# Mutating a nanobody against a PadR-family regulator

The target was a cyanobacterial protein containing the N-terminal domain of a PadR transcription regulator.

Target sequence: MKCTLNQYCPDSGGDQNPNNGGNPHVINSAEPVSRAVPKPVSITPNEELVLLSLQNKELYGLQIIESIADASGGHRKLRIGSLYPTLHSLEEKGLIKSRWGDERPDDRGGARRRYYHLTQLGERTISSIQEFRHNLLHWKPV

Starting nanobody: QVQLQESGGGLVQAGGSLRLSCAASGNIFLSDDSGWYRQAPGKEREFVAAILLDGRTFYADSVKGRFTISRDNAKNTVYLQMNSLKPEDTAVYYCASLGRMYWGQGTQVTVSS

In silico complex, binder last:
């Protein structure tokens, strides 16, 4: 007998919640993990390009610029002045993280580069955007 | 914590020149791309110039041909030479470690007409 604000108890299968609008389902929270997804984080077009470039990859800043330019045949470029503010914004949003690499660049006597990768939230964010676009593309009038 | 200290700002007449300096503490900052941003009152901070670890330089369109960024590795210092200054260059100028986006305290540049 465990209901919401004090009801809707019942159980699942027999629950008569016809509309999704506002249904209480005071359920043990075990399953909410898959359902309690927060709204997608708002991102800018430049932030989206960076997230896409980092799917299944760890890249440093100039590689991110190169990947976007190469993928567009040179028609899209993320300018250097926008790159680092975009990376910082994504880090503040928790969508990417960074680490220092282990390479030894010849021009600086061992200076390291800062590499970026997606967090789990970053992965979910970009996947959600791609899914939305897929659903919109295939939506059909009733 | 990395400390960045800008200096060289001040009041100058239009057409004049200033040279900004940015000294850094800590080795990690010098292993990063460096740059300058500026912020005028009531406006968003905007990119001015960058010098990358490999020595390539980049400039905002509004300052190309007038500003030059450089680095002296022996002194652990990044410079911004600003020539042909205009009143619209008036702003607080911030030195930055670009990969980490750390900022200094800023130095005021005021260009009088």
């Amino acid at each position: 007998m465990k209901c919401t604000l004090n009801q809707y108890c019942p159980d699942s299968g027999g629950d008569q919640n016809p509309n999704n609008g506002g249904n209480p389902h005071v359920i043990n929270s075990a399953e909410p993990v898959s359902r309690a997804v927060p709204k997608p984080v708002s991102i800018t077009p430049n932030e989206e390009l960076v997230l896409l470039s980092l799917q299944n990859k760890e890249l440093y800043g100039l590689q991110i610029i190169e990947s976007i330019a190469d993928a567009s045949g040179g028609h899209r470029k993320l300018r250097i002045g926008s790159l680092y503010p975009t990376l910082h914004s994504l880090e503040e949003k928790g969508l990417i993280k960074s680490r220092w690499g282990d390479e030894r660049p010849d021009d600086r006597g061992g200076a390291r580069r800062r590499y970026y990768h997606l967090t789990q939230l970053g992965e979910r964010t970009i996947s959600s955007i791609q899914e939305f676009r897929h659903n919109l593309l295939h939506w059909k009038p009733v | 914590q990395v400390q960045l200290q800008e200096s060289g700002g001040g009041l100058v007449q239009a057409g004049g020149s200033l040279r900004l300096s940015c000294a850094a503490s800590g080795n990690i900052f010098l292993s990063d791309d460096s740059g300058w941003y500026r912020q005028a009152p009531g406006k968003e901070r905007e990119f001015v110039a960058a010098i990358l670890l490999d020595g390539r330089t980049f400039y905002a369109d509004s300052v190309k041909g007038r500003f030059t960024i450089s680095r002296d590795n022996a002194k652990n210092t990044v410079y911004l030479q600003m020539n042909s200054l205009k009143p619209e260059d008036t702003a607080v100028y911030y030195c930055a470690s670009l990969g980490r986006m750390y900022w200094g305290q800023g130095t005021q540049v005021t260009v009088s007409s």

The target's site comprised helical residues (Leu62, Ile80, Gly81, Tyr84, Pro85, His88), strand residues (Trp100, Arg114, Tyr116) and loop residues (Arg79 and Gly110 through Arg113). Numbering runs sequentially along each chain, without an antibody scheme. All structures and binding outcomes were computed, not measured. Each candidate carried mutations in the nanobody and was compared with the baseline, the best design up to that point.

## Arg56→Tyr

Arg56, in CDR2, only grazed the target's Leu62. Replacing it with tyrosine left computed binding about level, and the starting design remained the baseline. The candidate had no reliable pose, so the ring's contacts could not be read.

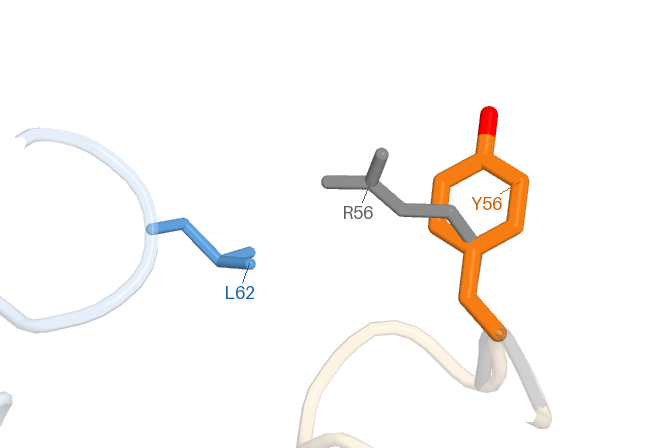
Arg56→Tyr near target Leu62, with the old side chain gray, the new one orange and target residues blue. The close-ups each come from a single predicted structure, whose polar contacts are dashed; some don't hold up in repeat predictions, and the text doesn't count them.

## Leu98→Ile

This CDR3 mutation changed a leucine that lay against the target's Tyr84. Predicted affinity decreased, and no convincing pose emerged. Isoleucine branches closer to the backbone, which may have spoiled the fit to the ring.

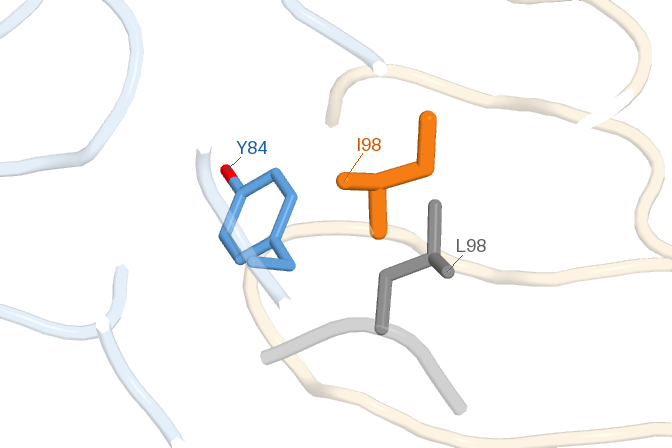
Leu98→Ile beside target Tyr84.

## Phe29→Arg

Phe29, in CDR1, had no consistent contact with the target. Arginine there was predicted to boost binding greatly, and the candidate became the baseline.

The new side chain rested on target Pro105, close to the like-charged target Arg112. The pose shifted: nanobody Gly99 lost its backbone hydrogen bond to target Arg114, and nanobody Arg100 left target Trp100. Charge attraction could not explain the gain, which may have come from the new packing or the altered pose.

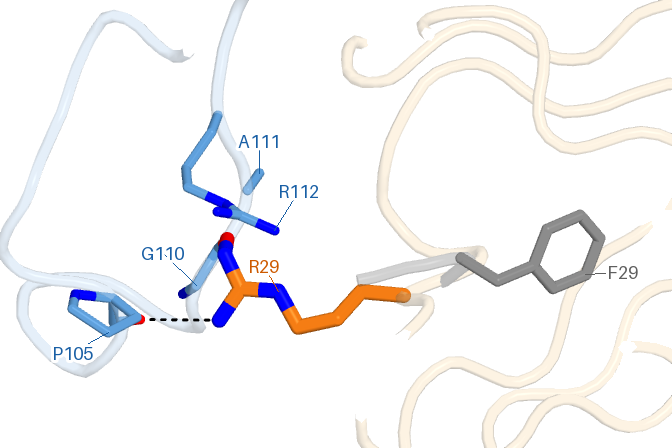
Phe29→Arg with target Pro105, Gly110, Ala111 and Arg112.

## Asp54→Leu

Asp54, in CDR2, likewise lacked a steady partner. The calculation had no real preference between it and leucine, so the baseline stood. Leucine merely brushed target Arg113, probably too lightly to matter.

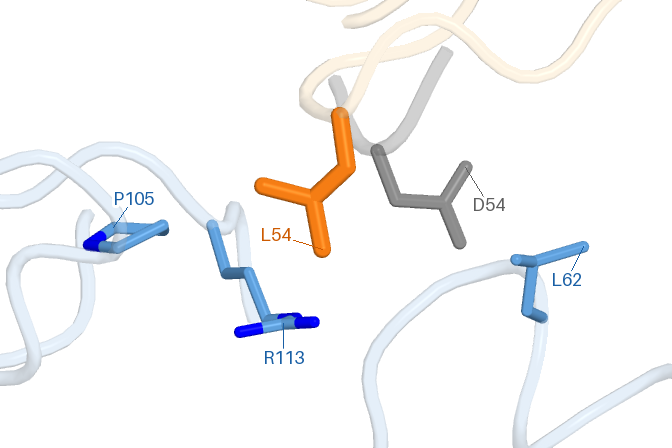
Asp54→Leu with target Leu62, Pro105 and Arg113.

## Arg29→Pro, Arg56→Ser and Arg100→Glu

In the baseline, Arg29 touched target Pro105, Arg56 skimmed target Leu62, and CDR3's Arg100 lay against target Arg114 despite their shared charge. The triple mutant underperformed in silico.

Glu100 formed a salt bridge with target Arg114, but Pro29 and Ser56 made no lasting contacts, and the framework's Tyr37 came off target Pro85. Losing Arg29 plausibly outweighed the new ion pair, although the three effects could not be separated.

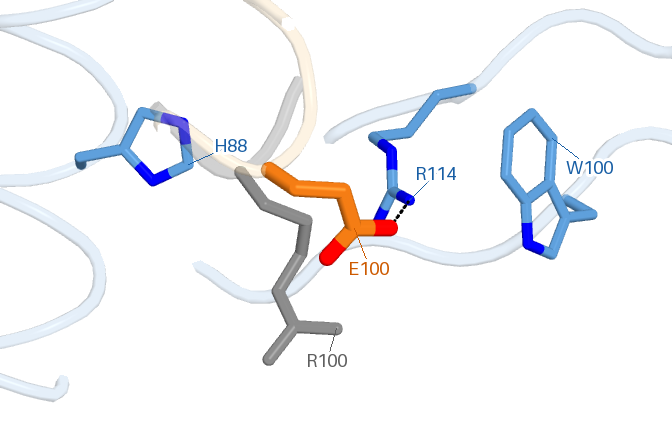
Arg100→Glu with target His88, Trp100 and Arg114.

## Asp54→Ser

Here serine replaced Asp54, which still had no regular target contact. Computed binding went down sharply, and the pose became uncertain. The contacts offered no explanation, particularly since leucine had shown that the charge was dispensable.

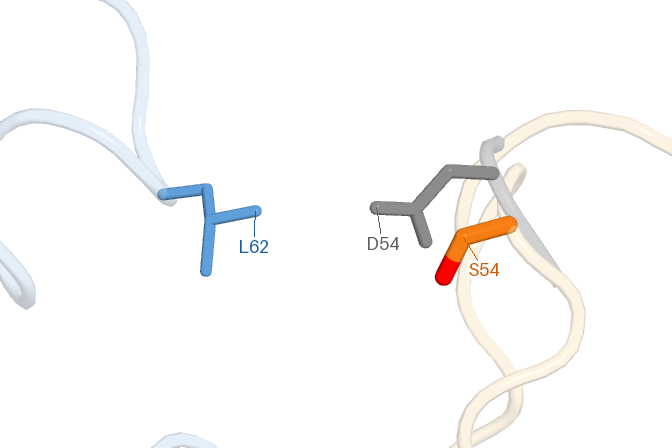
Asp54→Ser with target Leu62.

## Leu53→Met

Leu53, in CDR2, sat against the target loop at Ala111 and Arg113. Methionine was disfavored by the calculation. It kept both contacts and added target Arg112, so touching more of the loop was not enough. A long, flexible side chain may have been awkward to accommodate.

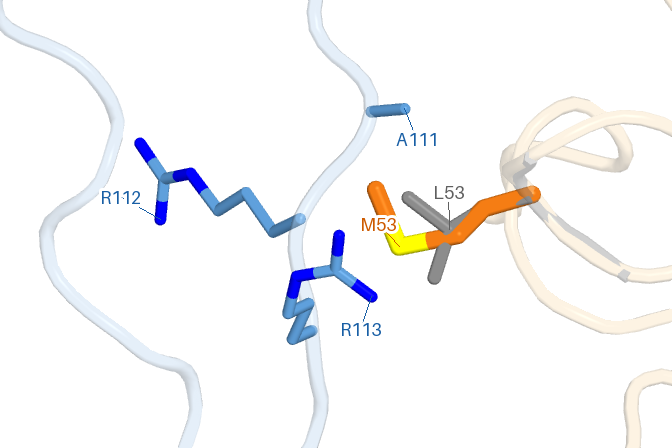
Leu53→Met against target Ala111, Arg112 and Arg113.

## Phe58→Ile

CDR2's Phe58 covered the target's Ile80. Exchanging it for isoleucine was predicted to diminish binding severely, and left no dependable pose. This hydrophobic patch probably needed the reach and broad face of the ring.

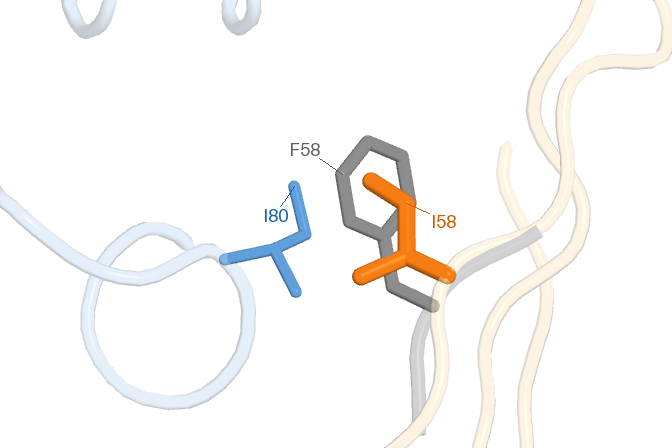
Phe58→Ile beside target Ile80.

## Asp32→Trp

Asp32, in CDR1, leaned on target Trp100 and hydrogen-bonded to the backbone of target Arg112. With tryptophan in its place, predicted affinity decreased. The indole contacted target Trp100 and Ala111 but lost the hydrogen bond, suggesting that bulk was a poor substitute for the polar link.

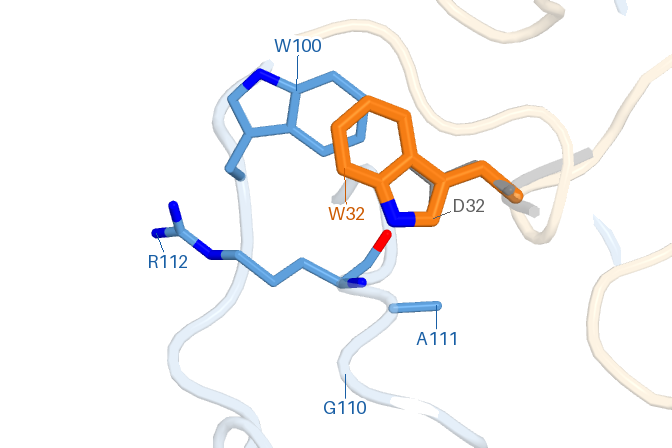
Asp32→Trp with target Trp100, Gly110, Ala111 and Arg112.

## Gly99→Ile

Gly99, in CDR3, made a backbone hydrogen bond to target Tyr116. Isoleucine performed about equally in silico and was not kept. It reached target Tyr84, Trp100 and Arg114, while the hydrogen bond disappeared and nanobody Arg100 moved away from target Arg114. Gains and losses apparently cancelled.

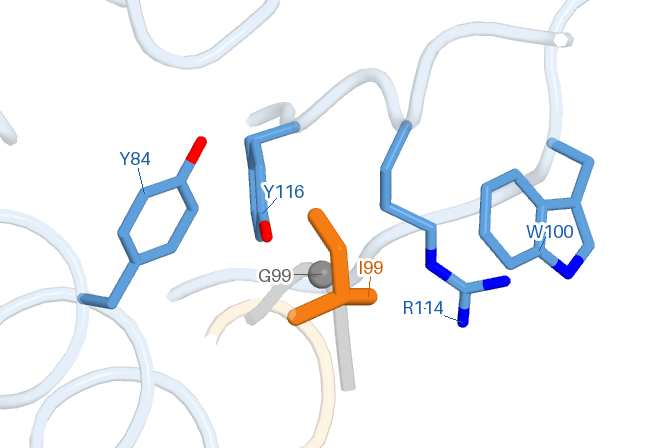
Gly99→Ile among target Tyr84, Trp100, Arg114 and Tyr116.

## Leu98→Gly

This mutation removed the side chain that met target Tyr84. Computed binding fell steeply, with no trustworthy pose. Together with the isoleucine result, this suggested that both leucine's bulk and its shape mattered, though glycine may also have loosened CDR3.

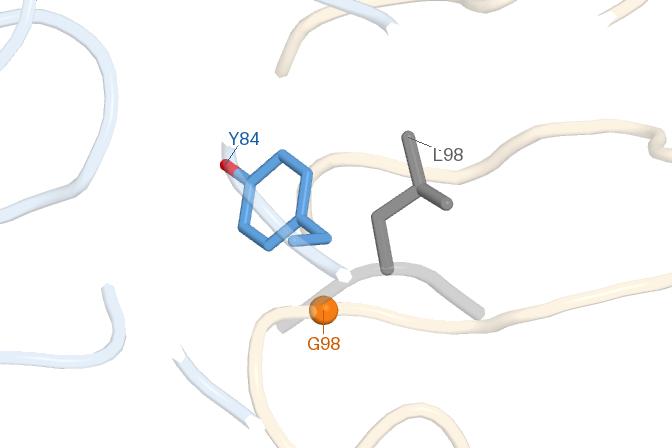
Leu98→Gly beside target Tyr84.

## Leu53→Ser

Serine was substituted for the leucine lying on target Ala111 and Arg113. The candidate outperformed the baseline in silico and replaced it.

Ser53 hydrogen-bonded to the backbone of target Arg112. Nanobody Asp54 gained a salt bridge to target Arg113, which nanobody Arg56 also approached, while nanobody Leu52 left target Ile80. A small polar residue probably let CDR2 settle against the loop's exposed backbone.

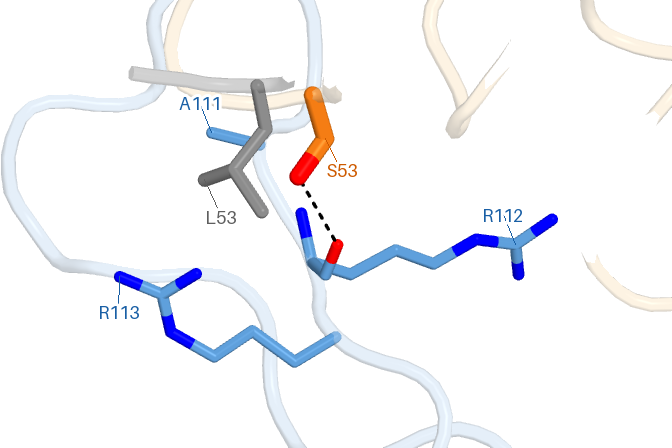
Leu53→Ser with target Ala111, Arg112 and Arg113.

## Asp32→Tyr

By now Asp32 formed a salt bridge with target Arg112 while still touching target Trp100. Tyrosine was strongly disfavored by the calculation. It retained only the Trp100 contact, and nanobody Arg29 lost its contact with target Arg112. The carboxylate may have been what allowed those two arginines to lie together.

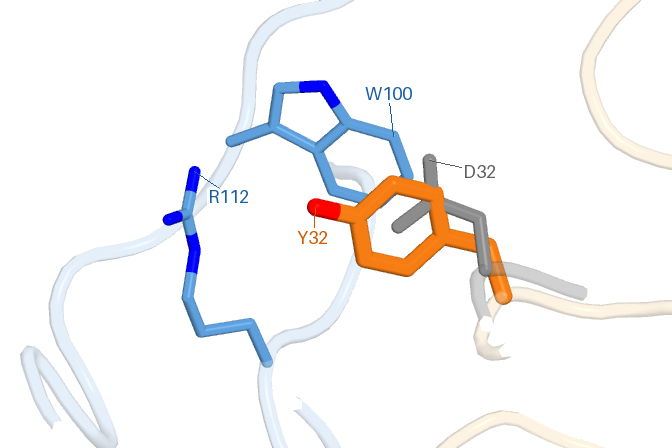
Asp32→Tyr with target Trp100 and Arg112.

## Ser53→Asn, Gly99→Ala and Arg100→Leu

Ser53 held the backbone of target Arg112, Gly99 lightly touched target Arg114 and Tyr116, and Arg100 rested on target Arg114. Changing all three was predicted to diminish binding.

The pose moved. Asn53 preserved the hydrogen bond and added target Ala111, Ala99 met target Trp100, and Leu100 scarcely reached target Trp100 and Arg114. Weaker packing at the nanobody's position 100 was one possible cause, but no mutation could be singled out.

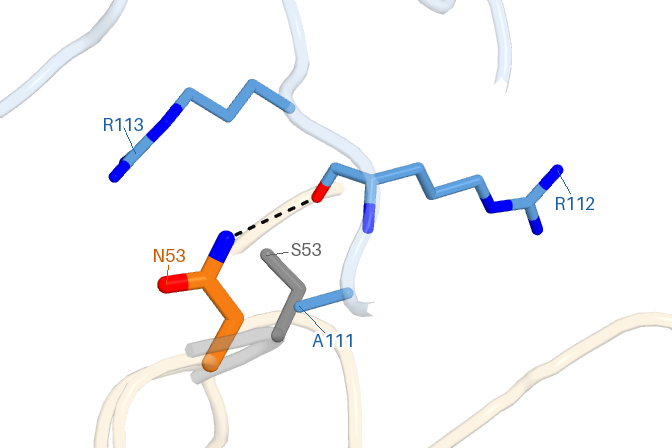
Ser53→Asn with target Ala111, Arg112 and Arg113.

## Asp54→Tyr, Thr57→Ile and Gly99→Ile

Asp54 was paired with target Arg113, CDR2's Thr57 had no stable contact, and Gly99 grazed target Arg114 and Tyr116. Predicted affinity increased, and all three mutations entered the baseline.

Tyr54 spread across target Ala111, Arg112 and Arg113, Ile99 contacted target Trp100 and Arg114, and Ile57 found no steady partner. Nanobody Arg56 drew away from target Arg113, and nanobody Arg100 stopped packing against target Arg114. Aromatic rings lie well on arginines, so Tyr54 was a plausible contributor, but it was never tested alone. Ile99 alone had been neutral on an earlier baseline.

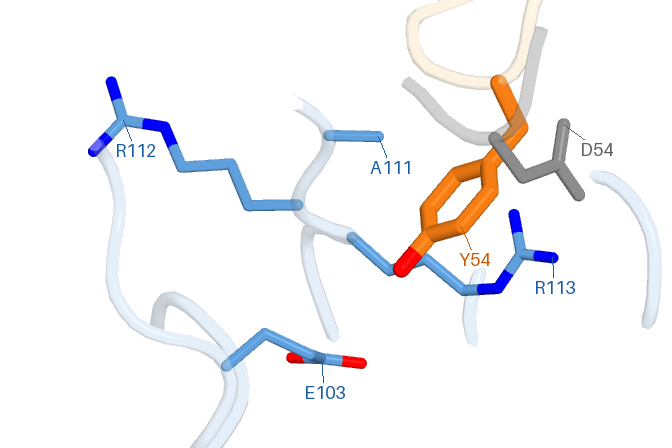
Asp54→Tyr with target Glu103, Ala111, Arg112 and Arg113.

## Asp32→Tyr, Ser53→Ala and Arg100→Glu

Asp32 and Ser53 both engaged target Arg112, and Asp32 also touched target Trp100. Arg100 made a backbone hydrogen bond to target His88 and sat near target Arg114. Computed binding went down for this combination.

Tyr32 lay against target Trp100, Ala111 and Arg112, but Ala53 only skimmed the loop and Glu100 hardly touched target His88. Nanobody Arg56 gained packing with target Leu62, whereas nanobody Arg29 and Tyr54 both came off target Arg112. Losing both polar links to that arginine was a likely, though unisolated, cause.

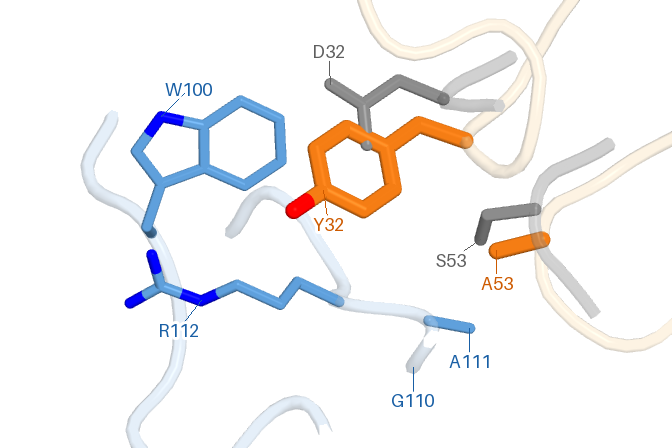
Asp32→Tyr and Ser53→Ala with target Trp100, Gly110, Ala111 and Arg112.

## Ser53→Asp

This mutation put a carboxylate where serine had bonded to the backbone of target Arg112. The candidate underperformed in silico. Asp53 formed a salt bridge with target Arg113, but the backbone bond vanished and nanobody Tyr54 lost its contact with target Arg112. The ion pair seemed to be worth less than the arrangement it disturbed.

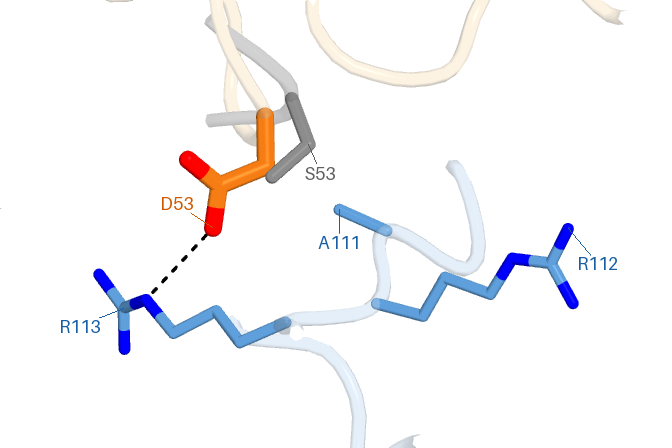
Ser53→Asp with target Ala111, Arg112 and Arg113.

## Asp32→Gln

Glutamine replaced the aspartate that touched target Trp100 and paired with target Arg112. The change was predicted to diminish binding.

Gln32 kept only the Trp100 contact. Nanobody Tyr54 gained a hydrogen bond to the backbone of target Ala111, but nanobody Arg29 and Ser53 both lost hold of target Arg112. Polarity alone apparently could not replace a short, charged side chain.

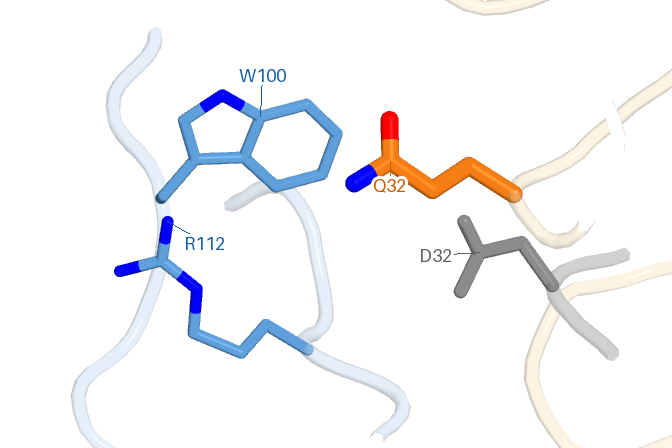
Asp32→Gln with target Trp100 and Arg112.

## The resulting design

The best design carried Phe29→Arg, Leu53→Ser, Asp54→Tyr, Thr57→Ile and Gly99→Ile. It far outperformed the starting nanobody in silico, and its interface was modelled with confidence.

Final nanobody: QVQLQESGGGLVQAGGSLRLSCAASGNIRLSDDSGWYRQAPGKEREFVAAILSYGRIFYADSVKGRFTISRDNAKNTVYLQMNSLKPEDTAVYYCASLIRMYWGQGTQVTVSS

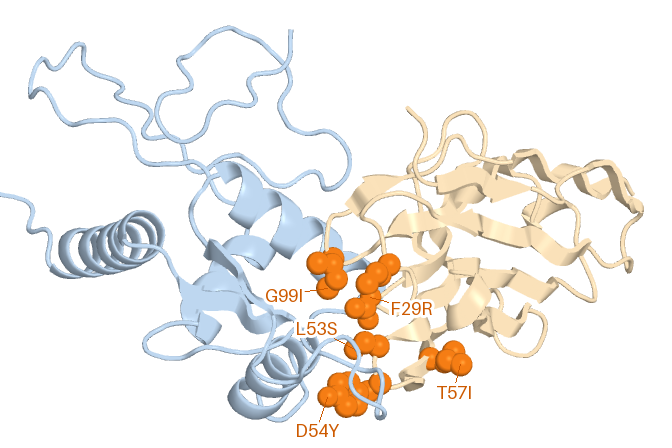
The whole final complex, with the target pale blue, the nanobody pale orange and side chains that differ from the start as orange spheres.

## What this target wants

On the target's helices, the predictions favored well-fitted hydrophobic side chains: the nanobody's Leu98 against target Tyr84, and its Phe58 over target Leu62 and Ile80. Nanobody Asp33, Tyr37, Phe47, Leu52 and Met101 also lined this surface, and Asp61 paired with target Arg79, but none of these was varied.

At the target's loop, the predictions favored a cluster around Arg112. The nanobody supplied aspartate at 32 for a salt bridge, a small hydroxyl at 53 for the backbone, and arginine at 29 alongside. Tyrosine at 54 and isoleucine at 99, the latter on target Trp100 and Arg114, added packing, although their benefit appeared only in combination with Ile57.

The calculations argued against neutral or bulky residues at nanobody position 32, methionine or aspartate at 53, serine at 54, and shrinking or reshaping 58 and 98. They also gave little support to adding acids simply because the site was rich in arginine: new salt bridges did not rescue candidates that gave up contacts elsewhere.